Interviewer: The target is a thioredoxin domain-containing protein from Coemansia, possibly one domain of a longer chain. The binder is an 85-residue minibinder.
Target sequence: MPVTQISDLDELRTAIRSNDRVIVNFGAGCCKNCQIMEPIYDKLSNEYSNIVFISVPIDNDEAVVKKYKIEVIPTFKFFEHSVEAGEVTGAIVCALMKGVKMLTAV
Starting binder sequence: MSLDEFLRKMDRFLERLEDVDFASPRDRQRFFRKFRRLKEKIRRRGRPPEEAEVEAEIVDERGDRRRYRLRFFPDGDNLWLKVIR

The predicted pose of the binder on its target:
Amino acid sequence: MPVTQISDLDELRTAIRSNDRVIVNFGAGCCKNCQIMEPIYDKLSNEYSNIVFISVPIDNDEAVVKKYKIEVIPTFKFFEHSVEAGEVTGAIVCALMKGVKMLTAV
Amino acid sequence: MSLDEFLRKMDRFLERLEDVDFASPRDRQRFFRKFRRLKEKIRRRGRPPEEAEVEAEIVDERGDRRRYRLRFFPDGDNLWLKVIR
Repeated sequence: MPVTQISDLDELRTAIRSNDRVIVNFGAGCCKNCQIMEPIYDKLSNEYSNIVFISVPIDNDEAVVKKYKIEVIPTFKFFEHSVEAGEVTGAIVCALMKGVKMLTAV
Repeated sequence: MSLDEFLRKMDRFLERLEDVDFASPRDRQRFFRKFRRLKEKIRRRGRPPEEAEVEAEIVDERGDRRRYRLRFFPDGDNLWLKVIR
């Protein structure tokens, strides 16, 4: 499934609460590490149809940065049944892939 | 991972769990009380456990009240949480 772009905090919270498994990529378009991770994130979104993959640009929303305490970009947060299950800070491919697999494990 | 790091990462989860849709204010209070007791138990143990668990009553994606087991476990430098029905 294609990655969902969300820039509104209320829309993001709704998506997290309405879906069993959600991954959120907090980043920015001008960020080199974010650009490196983008094709990997896109590929994973097509491989795991039971997970909703979201991208949130933080350069437009200080409220999102404050609420989710984003200190480094990219940051990937993993949600299961609306509960934050984990996070990966930085452009670490193996950690992202491992987090995706852990989210789908029974 | 060290004991201090494990407990610090549990505190990070607690901050995020404030946004969870608990089934009632009483359920929220009960969860935070249990979570605090779990941390103290881990602290007295003196080393991080292989896993730790606490129950939470949460409204699910369909609007129904559900009891979930929130299982914390270390994996490398990260602390993960698995939500179990």
How does the starting design sit?

Designer: It uses three regions. In helix 1, F13 packs on the target's E84 and A85, and R16 pairs with E84 but also lies near K77, another positive charge. In the loops, D19 forms a salt bridge with the target's K67, V20 packs on V83, and E61 lies near S18 and the like-charged D20. In the strands, Y68 packs on the target's H81, F73 on M102, and D75 pairs with K98. W80 covers a patch including F78, A85 and M102, L81 pairs backbone to backbone with A85, K82 pairs with E80, and V83 packs on E80, H81 and the target's own V83. All of this is computed, not measured: the structures are predicted, and each judgement on binding comes from scoring the predicted interface.

Interviewer: The first step is E57S, in strand 1. What happens to predicted affinity?

Designer: E57 has no steady contact with the target. Predicted affinity holds steady, so the working design stays as it is. S57 finds no steady contact either, which fits a position away from the interface.

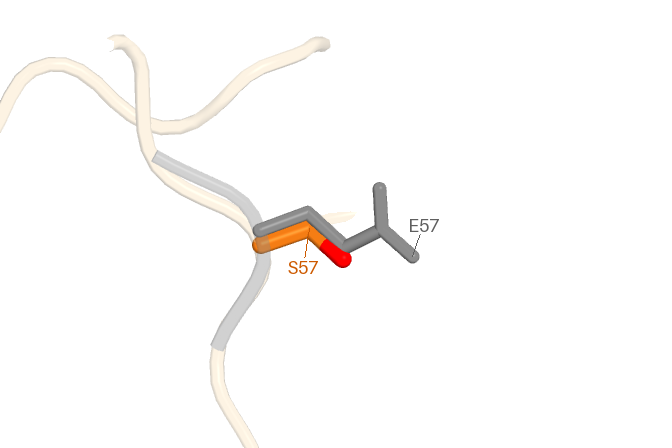
E57S, with the old side chain in gray, the new one in orange and the target in blue; no target residue is close enough to be drawn. Only one of the repeated predictions is pictured each time, with dashes for its possible hydrogen bonds; a bond that most other predictions lack is treated as absent in the text.

Interviewer: Next is D19Y, in the loop after helix 1. How does it compare with the working design?

Designer: D19 holds that salt bridge with the target's K67. The variant is predicted to bind better, and D19Y is carried forward. Y19 gives up the salt bridge but packs on the target's R13, I16, Y68 and F79, with hydrogen bonds to R17 and Y68. Nearby, R16 trades its salt bridge with E84 for hydrogen bonds to the backbone of E84 and A85. The likely reason is that a large aromatic ring suits this partly greasy patch better than a small charged group.

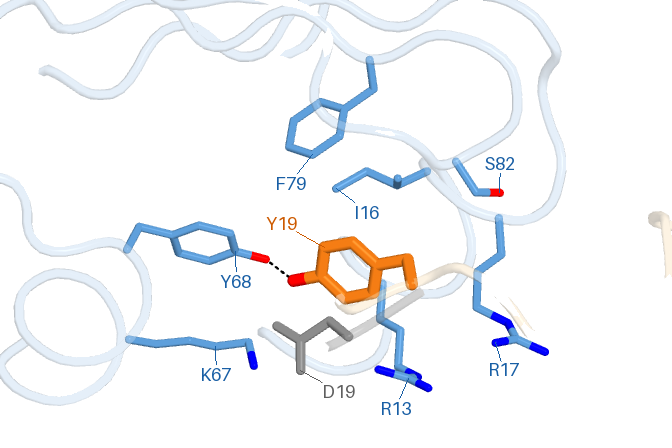
D19Y beside the target's R13, I16, R17, K67, Y68, F79 and S82.

Interviewer: Then E61P, in the loop before strand 2. What does it do to target engagement?

Designer: E61 sits close to the target's D20, negative against negative. Engagement is probably stronger, and P61 joins the working design. The proline makes only slight contact with the target's R17, while D75 now also packs on M102. Since P61 gains so little itself, the benefit may come from removing the repulsion.

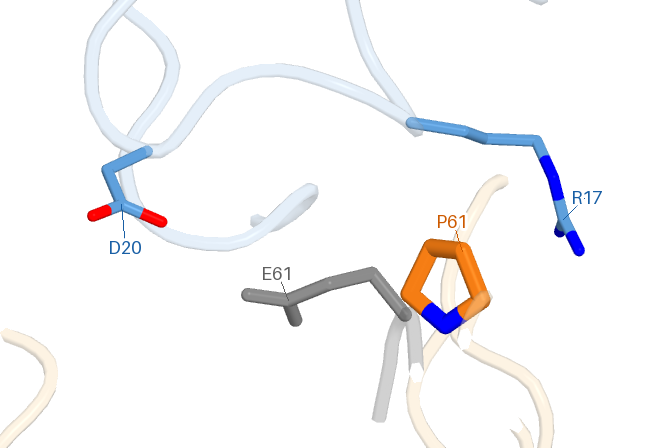
E61P beside the target's R17 and D20.

Interviewer: The next step joins three changes, K41R/L81V/R85Q. A help, a hindrance, or neither?

Designer: K41, in helix 2, has no steady contact. L81, in strand 3, packs on the target's V83 and A85 and pairs with A85 through its backbone. R85, at the chain's end, packs on H81. Together the changes are a predicted help, and all three are kept. V81 keeps the backbone pairing but loses the packing, and neither R41 nor Q85 has a steady contact. Elsewhere, F13 now packs on the target's V83 and P61 on S18, while D75 loses M102. The contacts don't show which change deserves the credit.

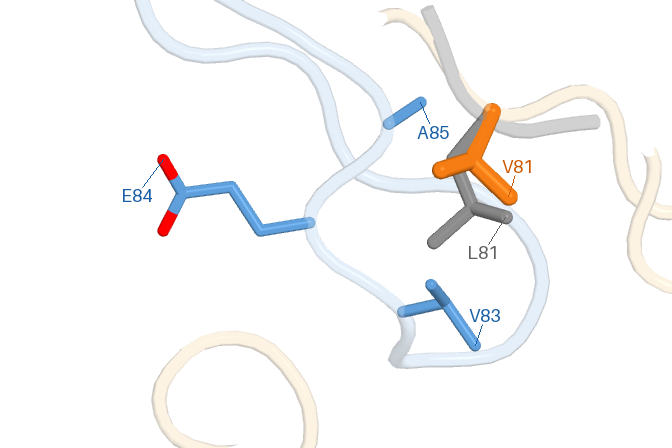
L81V, from the three-change step, beside the target's V83, E84 and A85.

Interviewer: Now R62E, in the loop next to P61. Where does predicted affinity go?

Designer: R62 has no steady contact. Predicted affinity is about the same, so R62 stays. E62 makes no steady contact either, so even a reversed charge seems to matter little here.

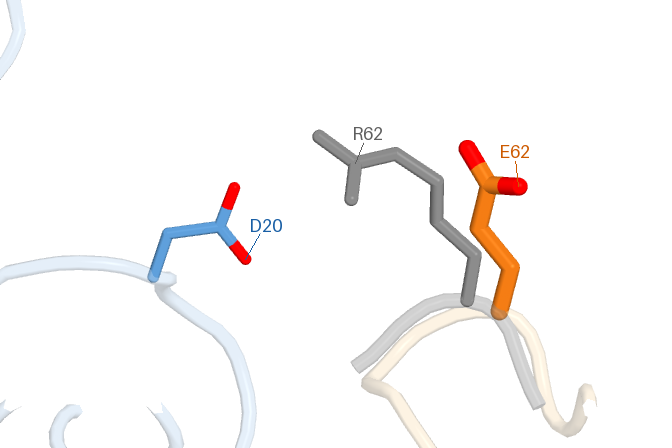
R62E, with the target's D20 nearby.

Interviewer: V83P comes next, in strand 3 of the binder. How does it stack up?

Designer: The binder's V83 packs on the target's E80, H81 and V83, and its backbone hydrogen-bonds to E80. The variant is predicted to be roughly level, and the working design keeps its valine. P83 packs on the same three target residues but loses the hydrogen bond, as expected, because proline's backbone has no N–H to offer. The kept packing may be what holds the prediction steady.

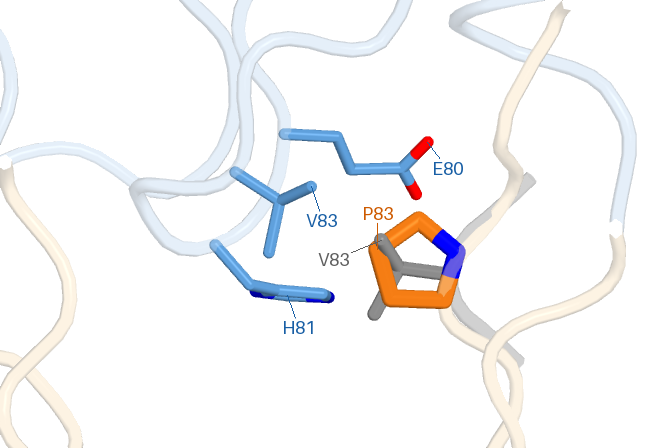
V83P beside the target's E80, H81 and V83.

Interviewer: One position back, K82R. Stronger engagement, weaker, or no change?

Designer: K82 forms a salt bridge with the target's E80, and its side chain hydrogen-bonds to the backbone of M102, L103 and A105. There is probably no real change, so the lysine stays. R82 keeps the salt bridge and the hydrogen bonds to M102 and A105, loses the one to L103, and packs on M102. Arginine carries the same positive charge, which likely explains the tie.

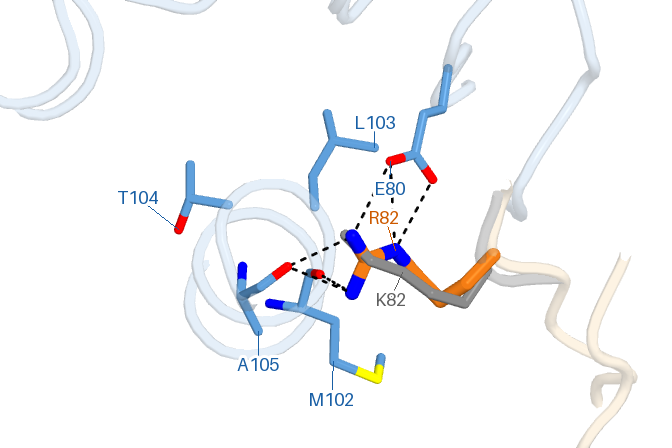
K82R beside the target's E80, M102, L103, T104 and A105.

Interviewer: A four-part step follows: F13V/Y19E/P61H/V81Y. Would you call it a help or a hindrance?

Designer: All four positions touch the target. F13 packs on V83, Y19 on R13, I16, R17 and F79, and P61 on S18, while V81 pairs with A85 through its backbone. The set is a severe hindrance by prediction, and none of it is kept. The model no longer settles on a trustworthy placement for the binder, so there are no new contacts to read. Nor can the collapse be pinned on any one change, though Y19E does put a charge where an aromatic ring had been packing.

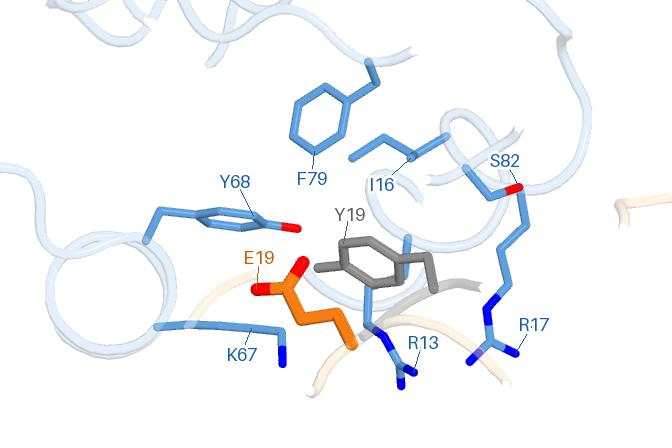
Y19E, from the four-change step, beside the target's R13, I16, R17, K67, Y68, F79 and S82.

Interviewer: Next, D75T in strand 2. What is the effect on predicted affinity?

Designer: D75 packs on the target's K98 and forms a salt bridge with it. Predicted affinity barely moves, and D75 stays. T75 still packs on K98 but, being uncharged, loses the salt bridge. Y19 also loses its backbone hydrogen bond to R17. That salt bridge seems to add little to the prediction.

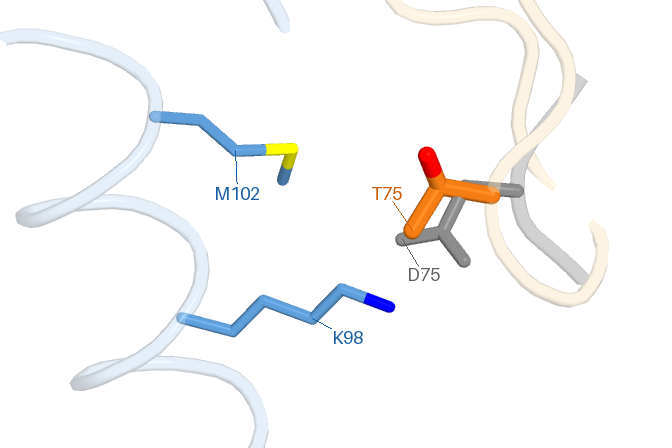
D75T beside the target's K98 and M102.

Interviewer: The same position returns in E18N/Y68I/D75R. How does that variant compare?

Designer: E18, in the loop after helix 1, forms a salt bridge with the target's K67. The binder's Y68, in strand 2, packs on H81, and D75 pairs with K98. The variant is predicted to fall far behind, and the working design is unchanged. N18 and I68 have no steady contact, and R75 leaves K98 for M102. Q85 picks up H81, but P61 loses S18. Two acids that faced lysines are gone, which probably hurts, though the step can't separate their effect from the loss of the tyrosine.

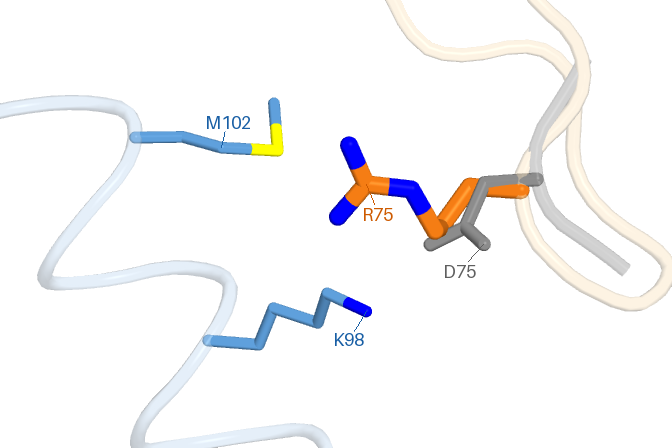
D75R, from the three-change step, beside the target's K98 and M102.

Interviewer: Now V20T, in the loop beside Y19. What should we expect for engagement?

Designer: V20 packs on the target's S82 and V83. Engagement is probably much weaker, so the valine stays. T20 only grazes those two residues. R16 returns to its salt bridge with E84, near K77 again, and loses its hydrogen bonds to E84's backbone, while E15 loses a salt bridge with K69. Threonine is about valine's size but more polar, so it probably suits the greasy contact less well. That alone may not account for so large a drop.

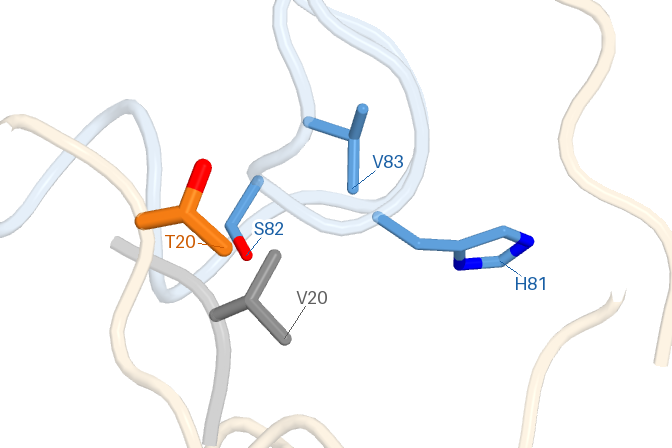
V20T beside the target's H81, S82 and V83.

Interviewer: Y19F swaps one aromatic ring for another. Help, hindrance, or neither?

Designer: Y19 packs on the target's R13, I16, R17 and F79, with hydrogen bonds to R17 and Y68. The swap is neither, by prediction, and Y19 stays. F19 loses both hydrogen bonds but keeps all the packing and adds the target's Y68. The ring seems to matter more here than the hydroxyl.

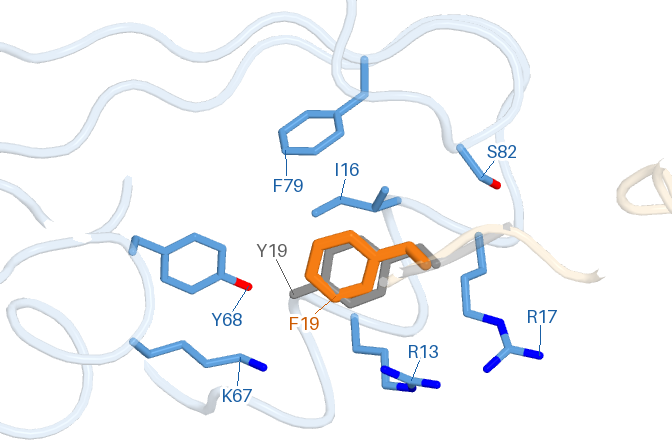
Y19F beside the target's R13, I16, R17, K67, Y68, F79 and S82.

Interviewer: Two residues along the same loop, D21W. Does predicted affinity rise or fall?

Designer: D21 forms a salt bridge with the target's R17. Predicted affinity falls, and D21 stays. W21 packs on R17 but can't pair with its charge, and Y19 loses its backbone hydrogen bond to R17. Here the ring probably doesn't make up for the missing negative charge.

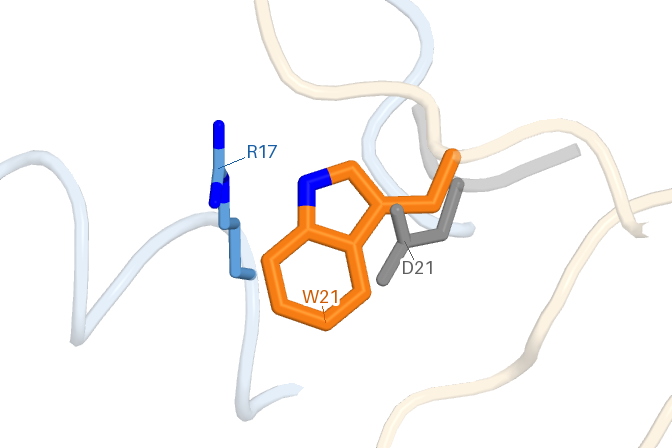
D21W beside the target's R17.

Interviewer: Position 21 changes again in D21E/A23P/V59L/V83P. Is this variant ahead of the working design or behind it?

Designer: D21 pairs with the target's R17. A23, in the same loop, and V59, in strand 1, have no steady contact. The binder's V83 has the packing and the hydrogen bond we saw earlier. The variant is predicted to come out ahead, and all four changes are carried forward. E21 keeps the salt bridge and also packs on R17, P83 keeps its packing, and D75 regains M102. P23 and L59 still touch nothing steadily. V83P was level on its own, so the gain probably needs something from the other three, but nothing shows which.

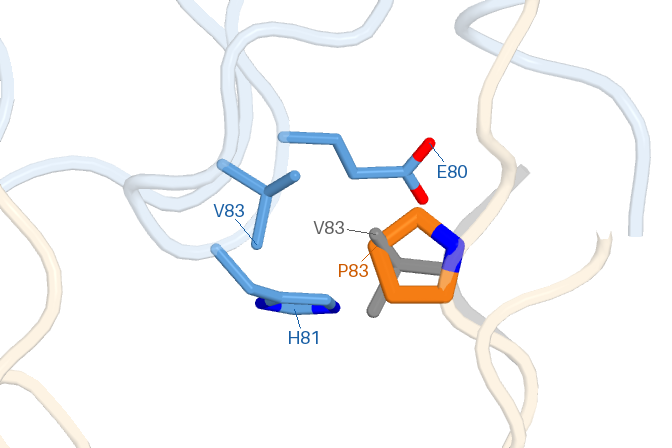
V83P, from the four-change step, beside the target's E80, H81 and V83.

Interviewer: Another group: Y19F/I42V/R45E/Y68R. What is the likely consequence for engagement?

Designer: Y19 packs on the target's R13, I16, R17, Y68 and F79 and hydrogen-bonds to Y68. I42 and R45, in helix 2, have no steady contact. The binder's Y68 packs on H81 and hydrogen-bonds to it. Engagement is probably weaker, and nothing is kept. F19 holds most of its packing and regains a backbone hydrogen bond to R17. R68 still packs on H81 but loses the hydrogen bond, and V42 and E45 touch nothing steadily. Y19F was level when tried alone, so suspicion falls on the other changes, without settling on one.

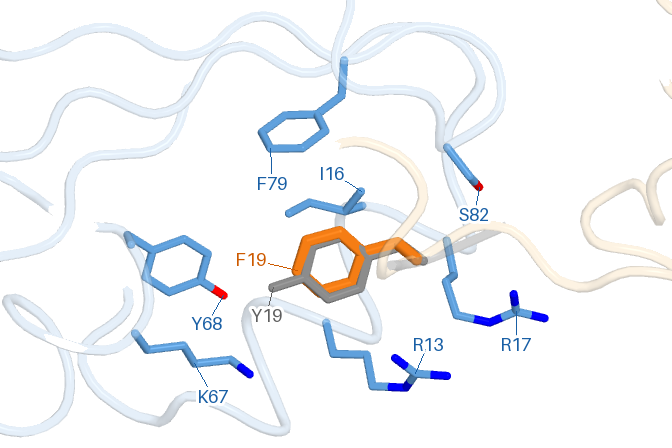
Y19F, from the four-change step, beside the target's R13, I16, R17, K67, Y68, F79 and S82.

Interviewer: And N78I, in strand 3?

Designer: The side chain of N78 hydrogen-bonds to the backbone of the target's E87. As a predicted binder, the variant is a large step backward, so N78 stays. I78 packs on the target's V88 instead. Isoleucine's side chain can't hydrogen-bond, and the new greasy contact apparently doesn't compensate.

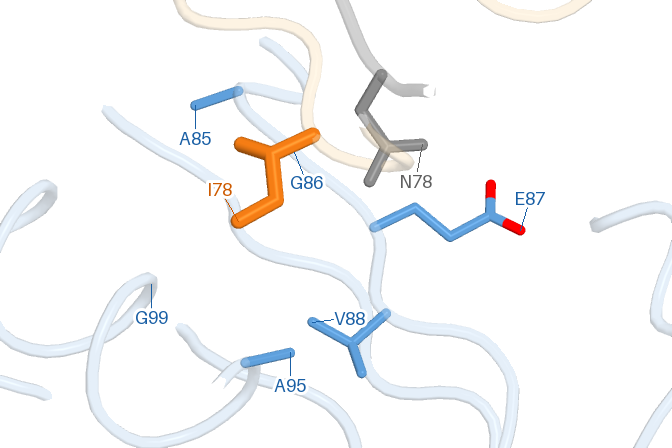
N78I beside the target's A85, G86, E87, V88, A95 and G99.

Interviewer: So which design is best overall?

Designer: The one from the D21E/A23P/V59L/V83P step, which also carries D19Y, E61P and K41R/L81V/R85Q. It is predicted to bind far better than the starting design, with a confidently modelled interface. Whether it really binds is unknown.
Final binder sequence: MSLDEFLRKMDRFLERLEYVEFPSPRDRQRFFRKFRRLKERIRRRGRPPEEAEVEAEILDPRGDRRRYRLRFFPDGDNLWVKPIQ

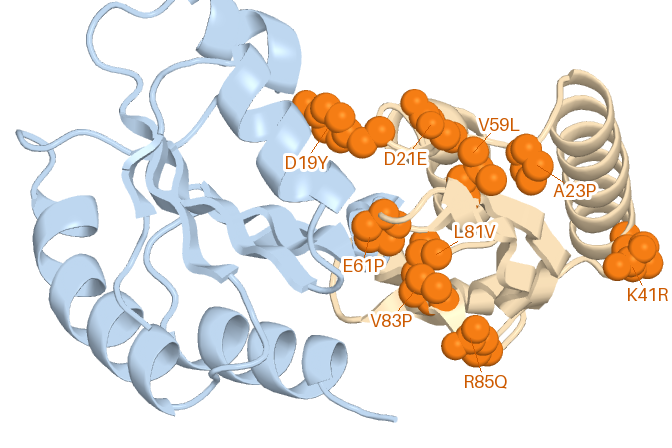
The whole final complex, with the target in pale blue, the binder in pale orange, and the side chains that differ from the start as orange spheres.

Interviewer: What does this target want from a binder?

Designer: The predictions favor an aromatic ring at position 19, over the target's R13, I16 and F79. Tyrosine and phenylalanine come out level there, and aspartate does worse. Next to it, position 20 favors valine against S82 and V83, and threonine costs a lot. Position 21 favors an acid facing R17: aspartate and glutamate both keep the salt bridge, while tryptophan loses it and falls behind.

In the strands, N78 looks important for its hydrogen bond to E87, and a greasy replacement is best avoided. Position 82 favors a positive charge near E80, either lysine or arginine. Position 83 tolerates valine or proline. Position 75 accepts aspartate or threonine; arginine, close to K98, appears only in a losing group, so it is a risk rather than a proven fault. The same caution covers the binder's Y68, whose replacements both came in losing groups. Keeping the tyrosine against H81 is the safer choice.

At position 61, near D20, the predictions favor proline over a negative charge. F73 and W80 pack on M102 and its surroundings throughout, but no change tests them. Away from the interface, E57S and R62E make no predicted difference, so the contact positions deserve attention first. The broad lesson is to match each neighbor: a ring or valine on the greasy patches, an opposite charge beside R17 and E80, and a hydrogen-bonding side chain at E87's backbone.